Target, a hotdog fold thioesterase from an Acidimicrobiales bacterium: MRPAPSTRFRVVPTKRDPAIEQLGIELAEVSDQRVVATMTATDETANSHGVCHGGVLFLLADTTMDYITNSGDGTHFAAHAEIDYLRPVFAGDELTATATVRERWGRSTLVDCVITKAGSDGAIAQFRGRTRGATDRKPT

Starting binder, a nanobody: QVQLQESGGGLVQAGGSLRLSCVASGRPTKYNQMVWFRQAPGKERKFVAAILLGFPDYAESVKGRFTISRDNAKNTVHLQMNSLKPEDTAVYYCHSYDFNTKEEYWGKGTQVTVSS

The predicted pose of the binder on its target:
Amino acid sequence: MRPAPSTRFRVVPTKRDPAIEQLGIELAEVSDQRVVATMTATDETANSHGVCHGGVLFLLADTTMDYITNSGDGTHFAAHAEIDYLRPVFAGDELTATATVRERWGRSTLVDCVITKAGSDGAIAQFRGRTRGATDRKPT
Amino acid sequence: QVQLQESGGGLVQAGGSLRLSCVASGRPTKYNQMVWFRQAPGKERKFVAAILLGFPDYAESVKGRFTISRDNAKNTVHLQMNSLKPEDTAVYYCHSYDFNTKEEYWGKGTQVTVSS
């Protein structure tokens, strides 16, 4: 007899810390070249003008990059990150962050992450990050 | 298509240790969420531990005693179970979820019996 699938644990969001956990970031695609994550903006992510805080968008992109660069071969740390905020996000908007590897060399990975929202043609934000693998945890 | 085979179960005295293995065949599971569940007789299947891309998570009842790990070169996930208690007695199932295809895979389970 096949065991019945557990509907309570088909997809487990990886716990990081309370701030990231509260954002409700979910994974839709995971590979060594591309990670897709989703998030719904809420009133709690908005500033006093009802626009999603830029720091939240940065955290979404940075978290999405983390999944692409920490593929189980060691710990990678962010060495550089930058973001351009292109369009506003309001509570209720459904966001998609798409992180894509641009280059790998040595212990380094360069990642682009584009945030889009449902019902919009253009990007919400453009992120570029560079990570570097730690030698202390995974000797070469 | 992925097939999962658990091993390493058995009978052990309370306070003892066991190491479970789940070998996946078919396709690599490196980017899948891998989960251990357990089911005691007459009870519902319960979450034990999960790992995704080297990020582990544990049920509170096993935290500090169990360690999940993976060996991507062998397409294998391990559950190191220390300080075993009679309430850990169950059939342990390996589960794999593929985010890209949305498919789930289950092993057939391995019995763990912890005697007092």

The site spans a target strand (Leu27 to Val30), a helix (Asp66, Tyr67, Asn70) and nearby loops. The nanobody meets it with its three binding loops, CDR1 to CDR3, and some framework residues. Numbering is sequential along each chain and follows no antibody scheme.

All structures and binding outcomes here are computer predictions, and none comes from an experiment. Each round edits the best design so far and is compared with it.

## Round 1: Position 55

What happens when binder Phe55, in CDR2, changes to Pro?

The edit is predicted to be harmful and is dropped. Phe55 rests against target Thr14, Tyr67 and Asn70, whereas the variant cannot be placed reliably. Proline removes the aromatic ring and restricts the backbone, and either could matter.

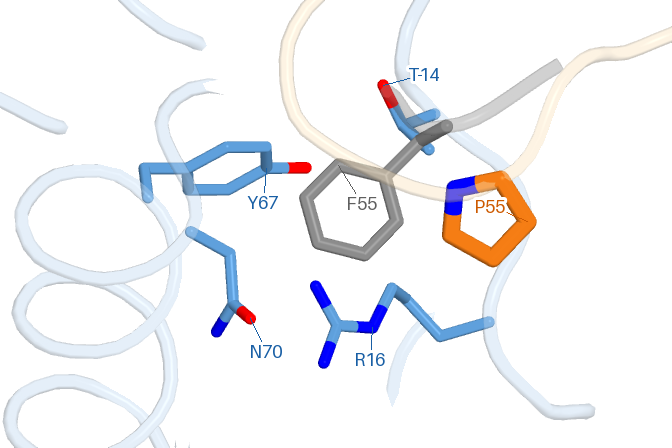
Phe55 to Pro, overlaid on the earlier pose, with the old side chain gray, the new one orange and target Thr14, Tyr67 and Asn70 blue. These views use one predicted model apiece and draw its polar contacts as dashes; some don't hold up in repeat predictions, and the text doesn't count them.

## Round 2: Positions 57, 97 and 99

How does the binder fare with Asp57 to Glu, Tyr97 to Asp and Phe99 to Ile?

The set is predicted to be harmful and is discarded. In CDR3, Phe99 covers hydrophobic target residues Val11, Leu27 and Val30, while the other two only graze the surface. No dependable pose emerges, perhaps because the Phe99 ring is gone, though the edits cannot be separated.

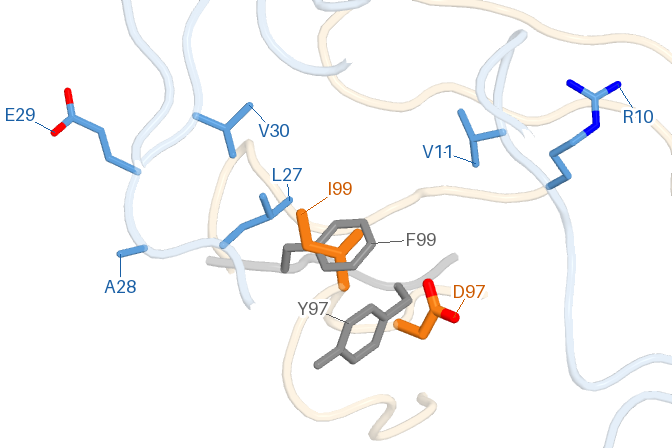
Phe99 to Ile and Tyr97 to Asp, with target Val11, Leu27 and Val30.

## Round 3: Positions 95, 100 and 104

What do His95 to Tyr, Asn100 to Thr and Glu104 to Arg do in CDR3?

Together they are predicted to be harmful, so none stays. Binder Asn100 hydrogen-bonds to the backbone of target Val30, while His95 and Glu104 brush target Phe9 and Pro5. The shorter threonine might miss that bond, but the variant's placement is too uncertain to tell.

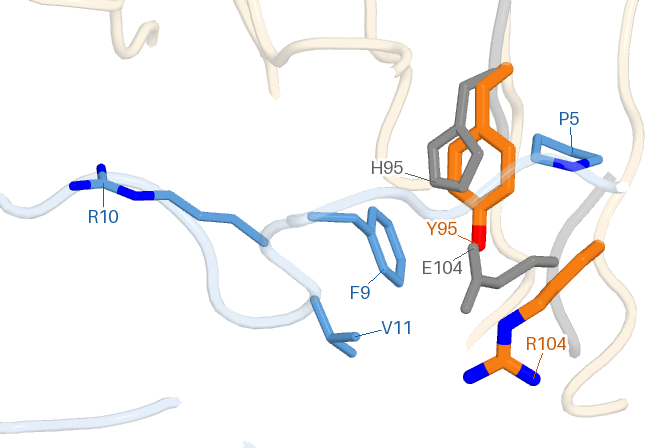
Glu104 to Arg and His95 to Tyr, with target Pro5 and Phe9.

## Round 4: Positions 30, 31 and 35

How does CDR1 take Lys30 to Ala, Tyr31 to Pro and Val35 to Thr?

This combination is predicted to be harmful and is set aside. Binder Tyr31 lies on target Val30, Ser31 and Asp32, Val35 meets target Phe9, and Lys30 skims target Ser71. The variant has no convincing pose; lost packing or an altered loop could be responsible.

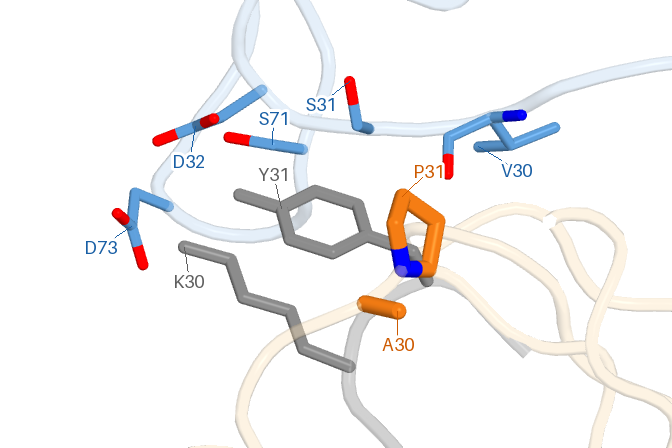
Tyr31 to Pro and Lys30 to Ala, overlaid on the earlier pose, with target Val30, Ser31, Asp32 and Ser71.

## Round 5: Position 53

What follows from changing binder Leu53 to Gly?

The edit is predicted to be harmful, and leucine stays. Its side chain reaches from CDR2 to target Val30, Tyr67 and Ser71, and without it the pose is uncertain. In this design, apparently nothing makes up for the lost packing.

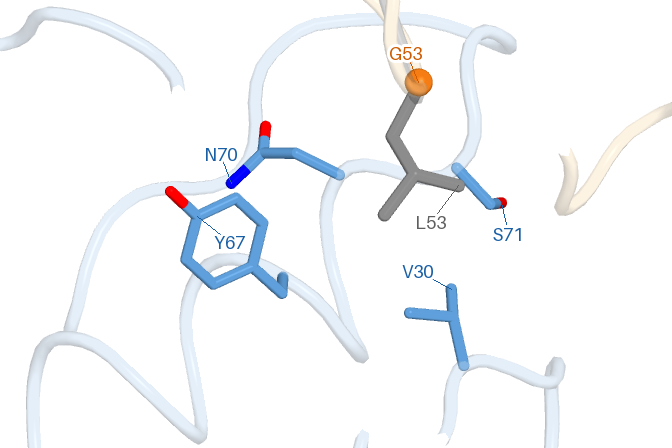
Leu53 to Gly, overlaid on the earlier pose, with target Val30, Tyr67 and Ser71.

## Round 6: Positions 50, 55 and 102

What if the binder takes Ala50 to Ser, Phe55 to Met and Lys102 to Glu?

These edits are predicted to be harmful, leaving the starting design in place. Ala50 hardly reaches target Phe9, Phe55 leans on the target helix, and Lys102 hydrogen-bonds to the backbone of target Ala28. Ring loss and charge reversal are both plausible costs, but no trustworthy pose distinguishes them.

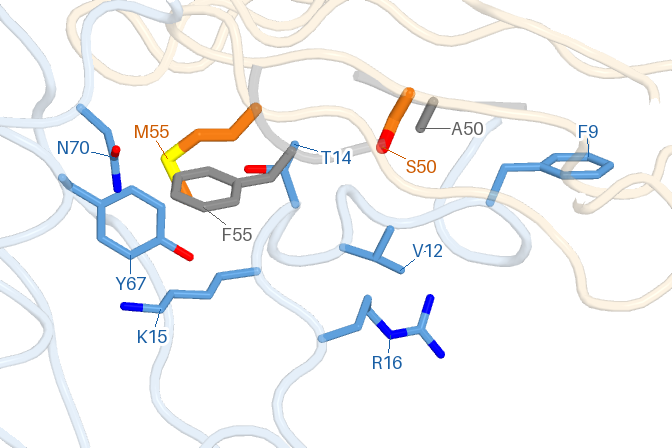
Phe55 to Met and Ala50 to Ser, with target Phe9, Thr14, Tyr67 and Asn70.

## Round 7: Position 54

What does Gly54 to Arg do in CDR2?

It is predicted to be helpful and is carried forward. Glycine makes no consistent contact, whereas arginine hydrogen-bonds to target Asn70 and lies against target Thr75. A long side chain with a polar tip seems to suit this polar edge of the site.

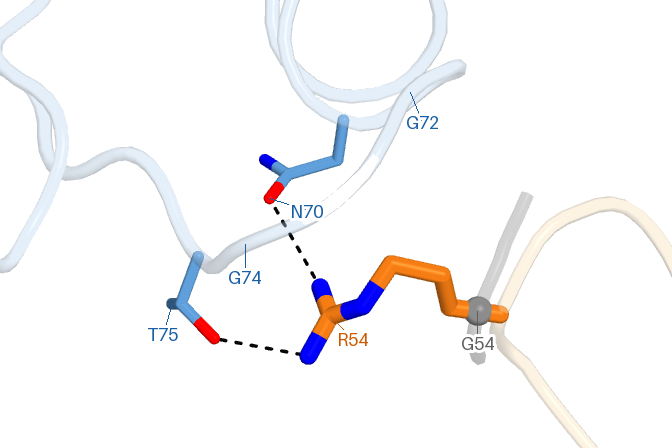
Gly54 to Arg, with target Asn70 and Thr75.

## Round 8: Position 97

How does the binder respond to Tyr97 to Ile?

The edit is predicted to be very harmful and is rejected. Tyr97 has no lasting target contact in this design, yet the variant lacks a reliable pose. The contacts do not explain this; tyrosine may support the shape of CDR3.

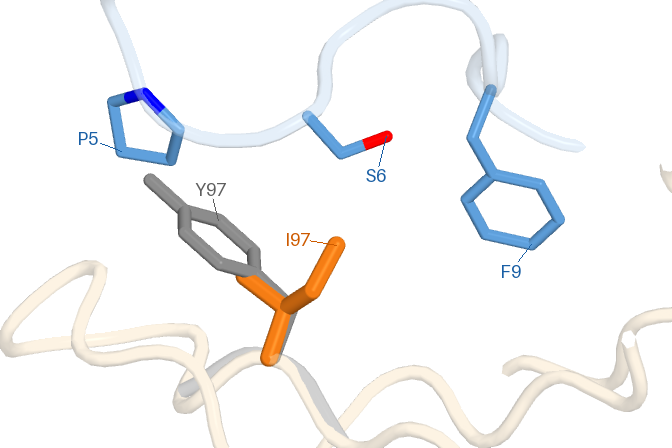
Tyr97 to Ile, overlaid on the earlier pose, with target Pro5, Ser6 and Phe9.

## Round 9: Position 50

What comes of changing binder Ala50 to Phe?

This CDR2 edit is predicted to be harmful, so alanine remains. Alanine has no regular target partner, while phenylalanine packs against target Val12. That added contact does not explain the outcome, though the bulky ring might disturb its neighbours.

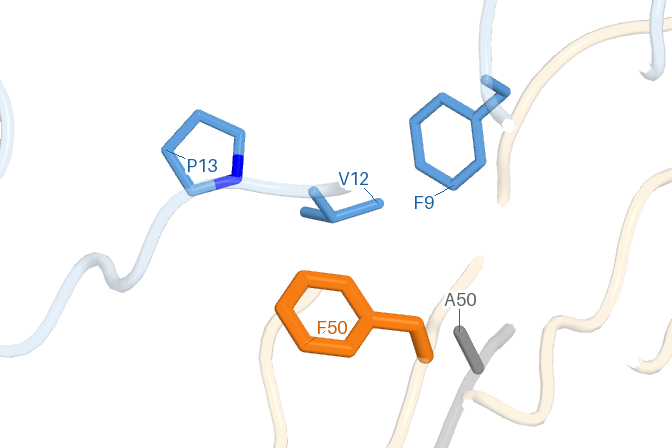
Ala50 to Phe, with target Phe9, Val12 and Pro13.

## Round 10: Position 102

What is the effect of Lys102 to Ala in CDR3?

It is predicted to be harmful and is not kept. Alanine cannot make lysine's hydrogen bond to the backbone of target Ala28. Binder Gln33 gains a bond to the backbone of target Arg10, but this apparently does not compensate.

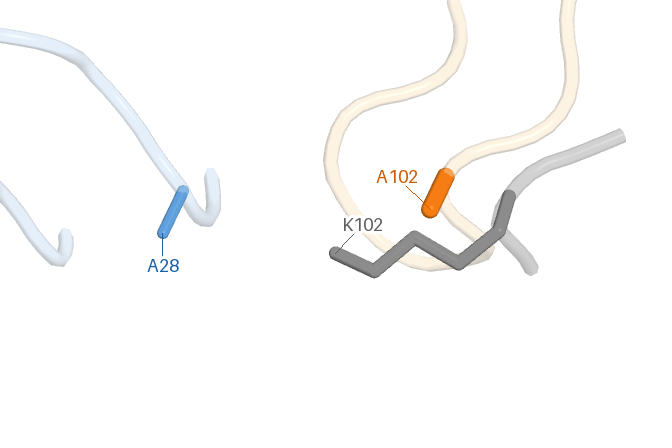
Lys102 to Ala, with target Ala28.

## Round 11: Position 35

How does Val35 to Met fare in CDR1?

The edit is predicted to be helpful and joins Arg54 in the best design so far. Both side chains pack against target Phe9, but the pose shifts. Binder Gln33 bonds to the backbone of target Arg10, and binder Leu52 meets target Val12. Meanwhile, binder Leu53 leaves target Val30, and Phe55 leaves target Tyr67. The longer, flexible methionine may let the nanobody sit better overall.

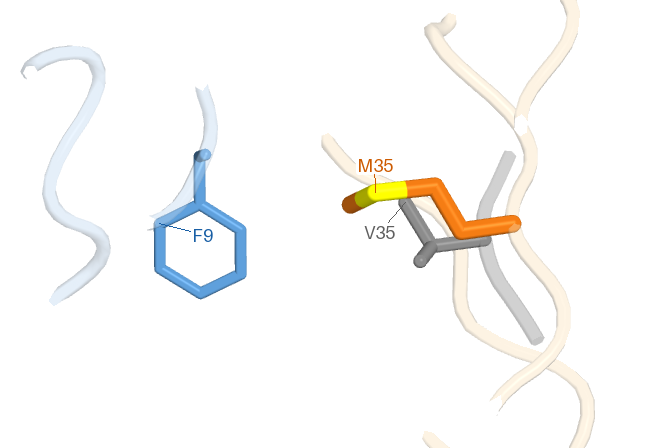
Val35 to Met, with target Phe9.

## Round 12: Positions 53, 57 and 99

What happens to the binder with Leu53 to Gly, Asp57 to Asn and Phe99 to Tyr?

The trio is predicted to be very harmful and is dropped. Beforehand, Leu53 touches target Tyr67, Asn70 and Ser71, while Asp57 forms salt bridges with target Arg10 and Arg16. Afterwards, no pose is credible. Tyrosine's hydroxyl may suit the hydrophobic patch under Phe99 poorly, but that edit is not tested alone.

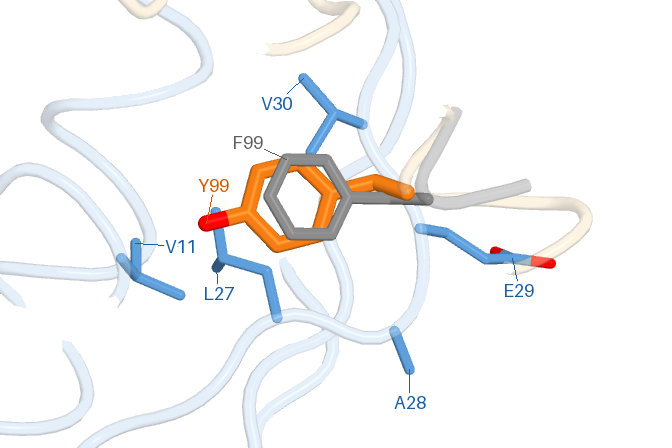
Phe99 to Tyr, overlaid on the earlier pose, with target Val11, Leu27 and Val30.

## Round 13: Positions 53, 56 and 57

What happens to the binder with Leu53 to Gly, Pro56 to Thr and Asp57 to Asn?

Together these are predicted to be helpful, and all are carried forward. The pose shifts, and Gly53 trades leucine's packing for a backbone-to-backbone hydrogen bond with target Ser71. Thr56 loses proline's faint touch on target Val12, and Asn57 gives up the salt bridges and only grazes that valine.

Elsewhere, binder Lys30 gains a salt bridge with target Asp73, Tyr31 reaches target Gly72, and Leu52 moves from target Val12 to Ser71. Binder Met35 leaves target Phe9.

Gly53 also appears in the unfavorable variants of rounds 5 and 12, so its value seems to depend on context. Replacing proline may free CDR2 to approach the target with its backbone, but no single edit can take the credit.

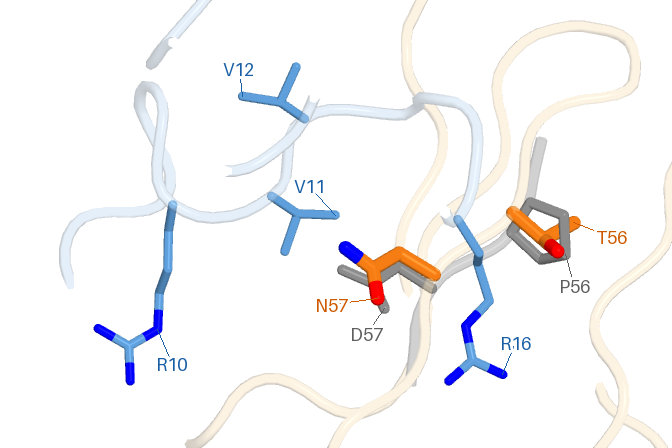
Asp57 to Asn and Pro56 to Thr, with target Arg10, Val12 and Arg16.

## Round 14: Positions 35, 53 and 55

What do Met35 to Val, Gly53 to Leu and Phe55 to Tyr do to the binder?

They are predicted to be very harmful and are discarded. Val35 loses methionine's light contact with target Val11. Leu53 replaces the backbone bond with packing on target Val30, Tyr67 and Ser71. Tyr55 stays on the helix and hydrogen-bonds to target Asp66.

As the pose moves, binder Arg54 gains a bond to the backbone of target Gly74, but Lys30, Tyr31 and Leu52 lose their new contacts with the target loop at Ser71 to Asp73. Those losses may outweigh the gains.

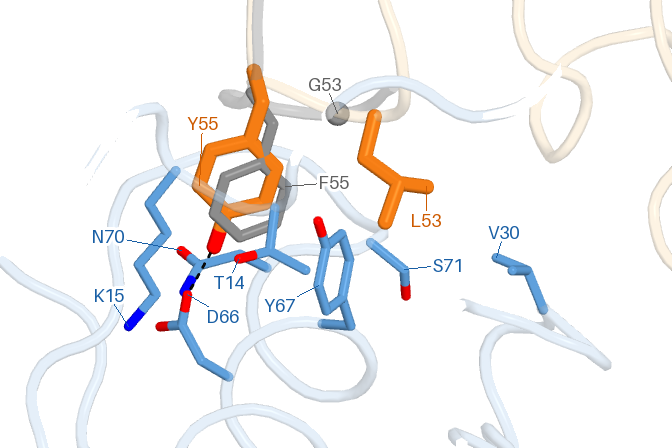
Phe55 to Tyr and Gly53 to Leu, with target Val30, Asp66, Tyr67 and Ser71.

## Round 15: Position 53

How does the binder fare with Gly53 to Ile alone?

This edit is predicted to be very harmful, so glycine stays. Isoleucine packs against target Val30 and Ser71, but the backbone bond disappears. So do the salt bridge from binder Lys30 and the packing of Tyr31 on target Ser71 and Gly72.

Binder Phe37 gains contact with target Phe9, and Arg54 bonds to the backbone of target Gly72 and Gly74. Even so, the rearranged CDR2 seems to need the close approach that glycine allows.

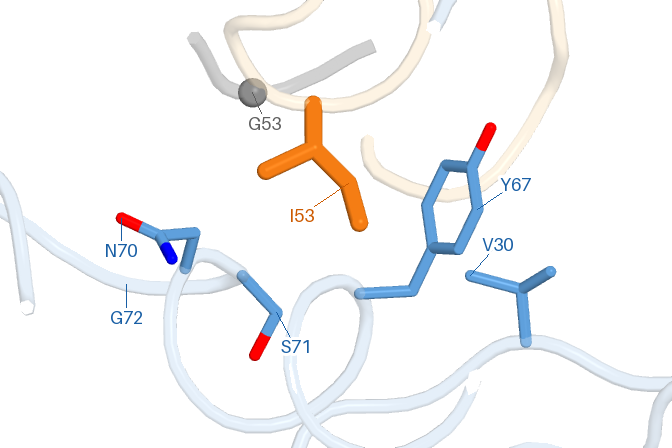
Gly53 to Ile, with target Val30, Ser71 and Gly72.

## Round 16: Position 99

What follows from Phe99 to Leu in CDR3?

The edit is predicted to be very harmful and is left out. Leucine still meets target Leu27 and Val30 but loses the ring's contact with target Glu29. Binder Tyr31 slips off target Gly72, and binder Lys63 is no longer near the like charge of target Arg16. Hydrophobicity alone appears insufficient here, and a broad, flat ring probably covers the strand better.

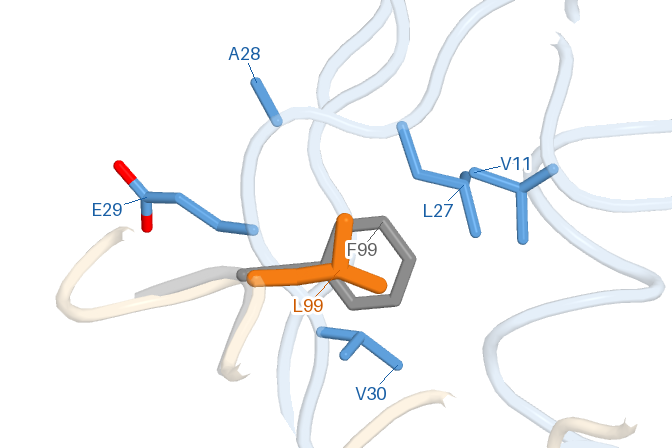
Phe99 to Leu, with target Leu27, Glu29 and Val30.

## Round 17: Positions 31, 33 and 97

What if the binder takes Tyr31 to Thr, Gln33 to His and Tyr97 to Gln?

The set is predicted to be very harmful and is not adopted. Tyr31 spans target Val30 to Asp32, Ser71 and Gly72, while Gln33 skims target Val11 and Tyr97 has no consistent partner. The variant cannot be positioned with confidence. Threonine is probably too small to span that surface, though round 8 suggests that losing Tyr97 could also contribute.

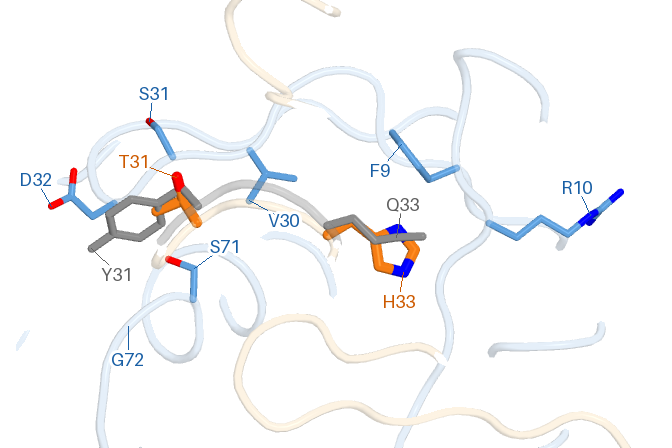
Tyr31 to Thr and Gln33 to His, with target Arg10, Val30, Asp32 and Ser71.

## What the predictions favor

The best design overall comes from round 13: QVQLQESGGGLVQAGGSLRLSCVASGRPTKYNQMMWFRQAPGKERKFVAAILGRFTNYAESVKGRFTISRDNAKNTVHLQMNSLKPEDTAVYYCHSYDFNTKEEYWGKGTQVTVSS

It carries Val35 to Met, Leu53 to Gly, Gly54 to Arg, Pro56 to Thr and Asp57 to Asn. It is predicted to be far better than the start, with moderate confidence in the modelled interface.

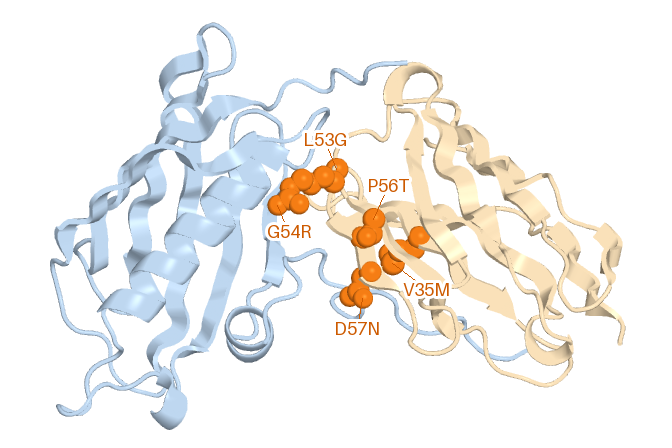
The whole final complex, with the target pale blue, the binder pale orange and side chains that differ from the start as orange spheres.

Along the target strand, the predictions favor a phenylalanine ring at binder position 99, with Asn100 and Lys102 offering hydrogen bonds to the target backbone. They also favor keeping the binder's aromatic Phe55 on the helix and Tyr31 between the strand and the loop after the helix, although Tyr31 is only edited in combinations.

From target Asn70 to Thr75, they favor polar partners: binder Arg54 for target Asn70, binder Lys30 for target Asp73, and the backbone of binder Gly53 for target Ser71. That glycine is favored only in the design that also has Thr56 and Asn57. Methionine is preferred at binder position 35, perhaps for its effect on the pose.

The predictions argue against proline at binder position 55, phenylalanine at 50, replacing Tyr97, Phe99 or Lys102, and restoring bulk at 53 once CDR2 has rearranged. An added contact is not favored by default, especially when it comes at the cost of the binder's hold on target Ser71 to Asp73.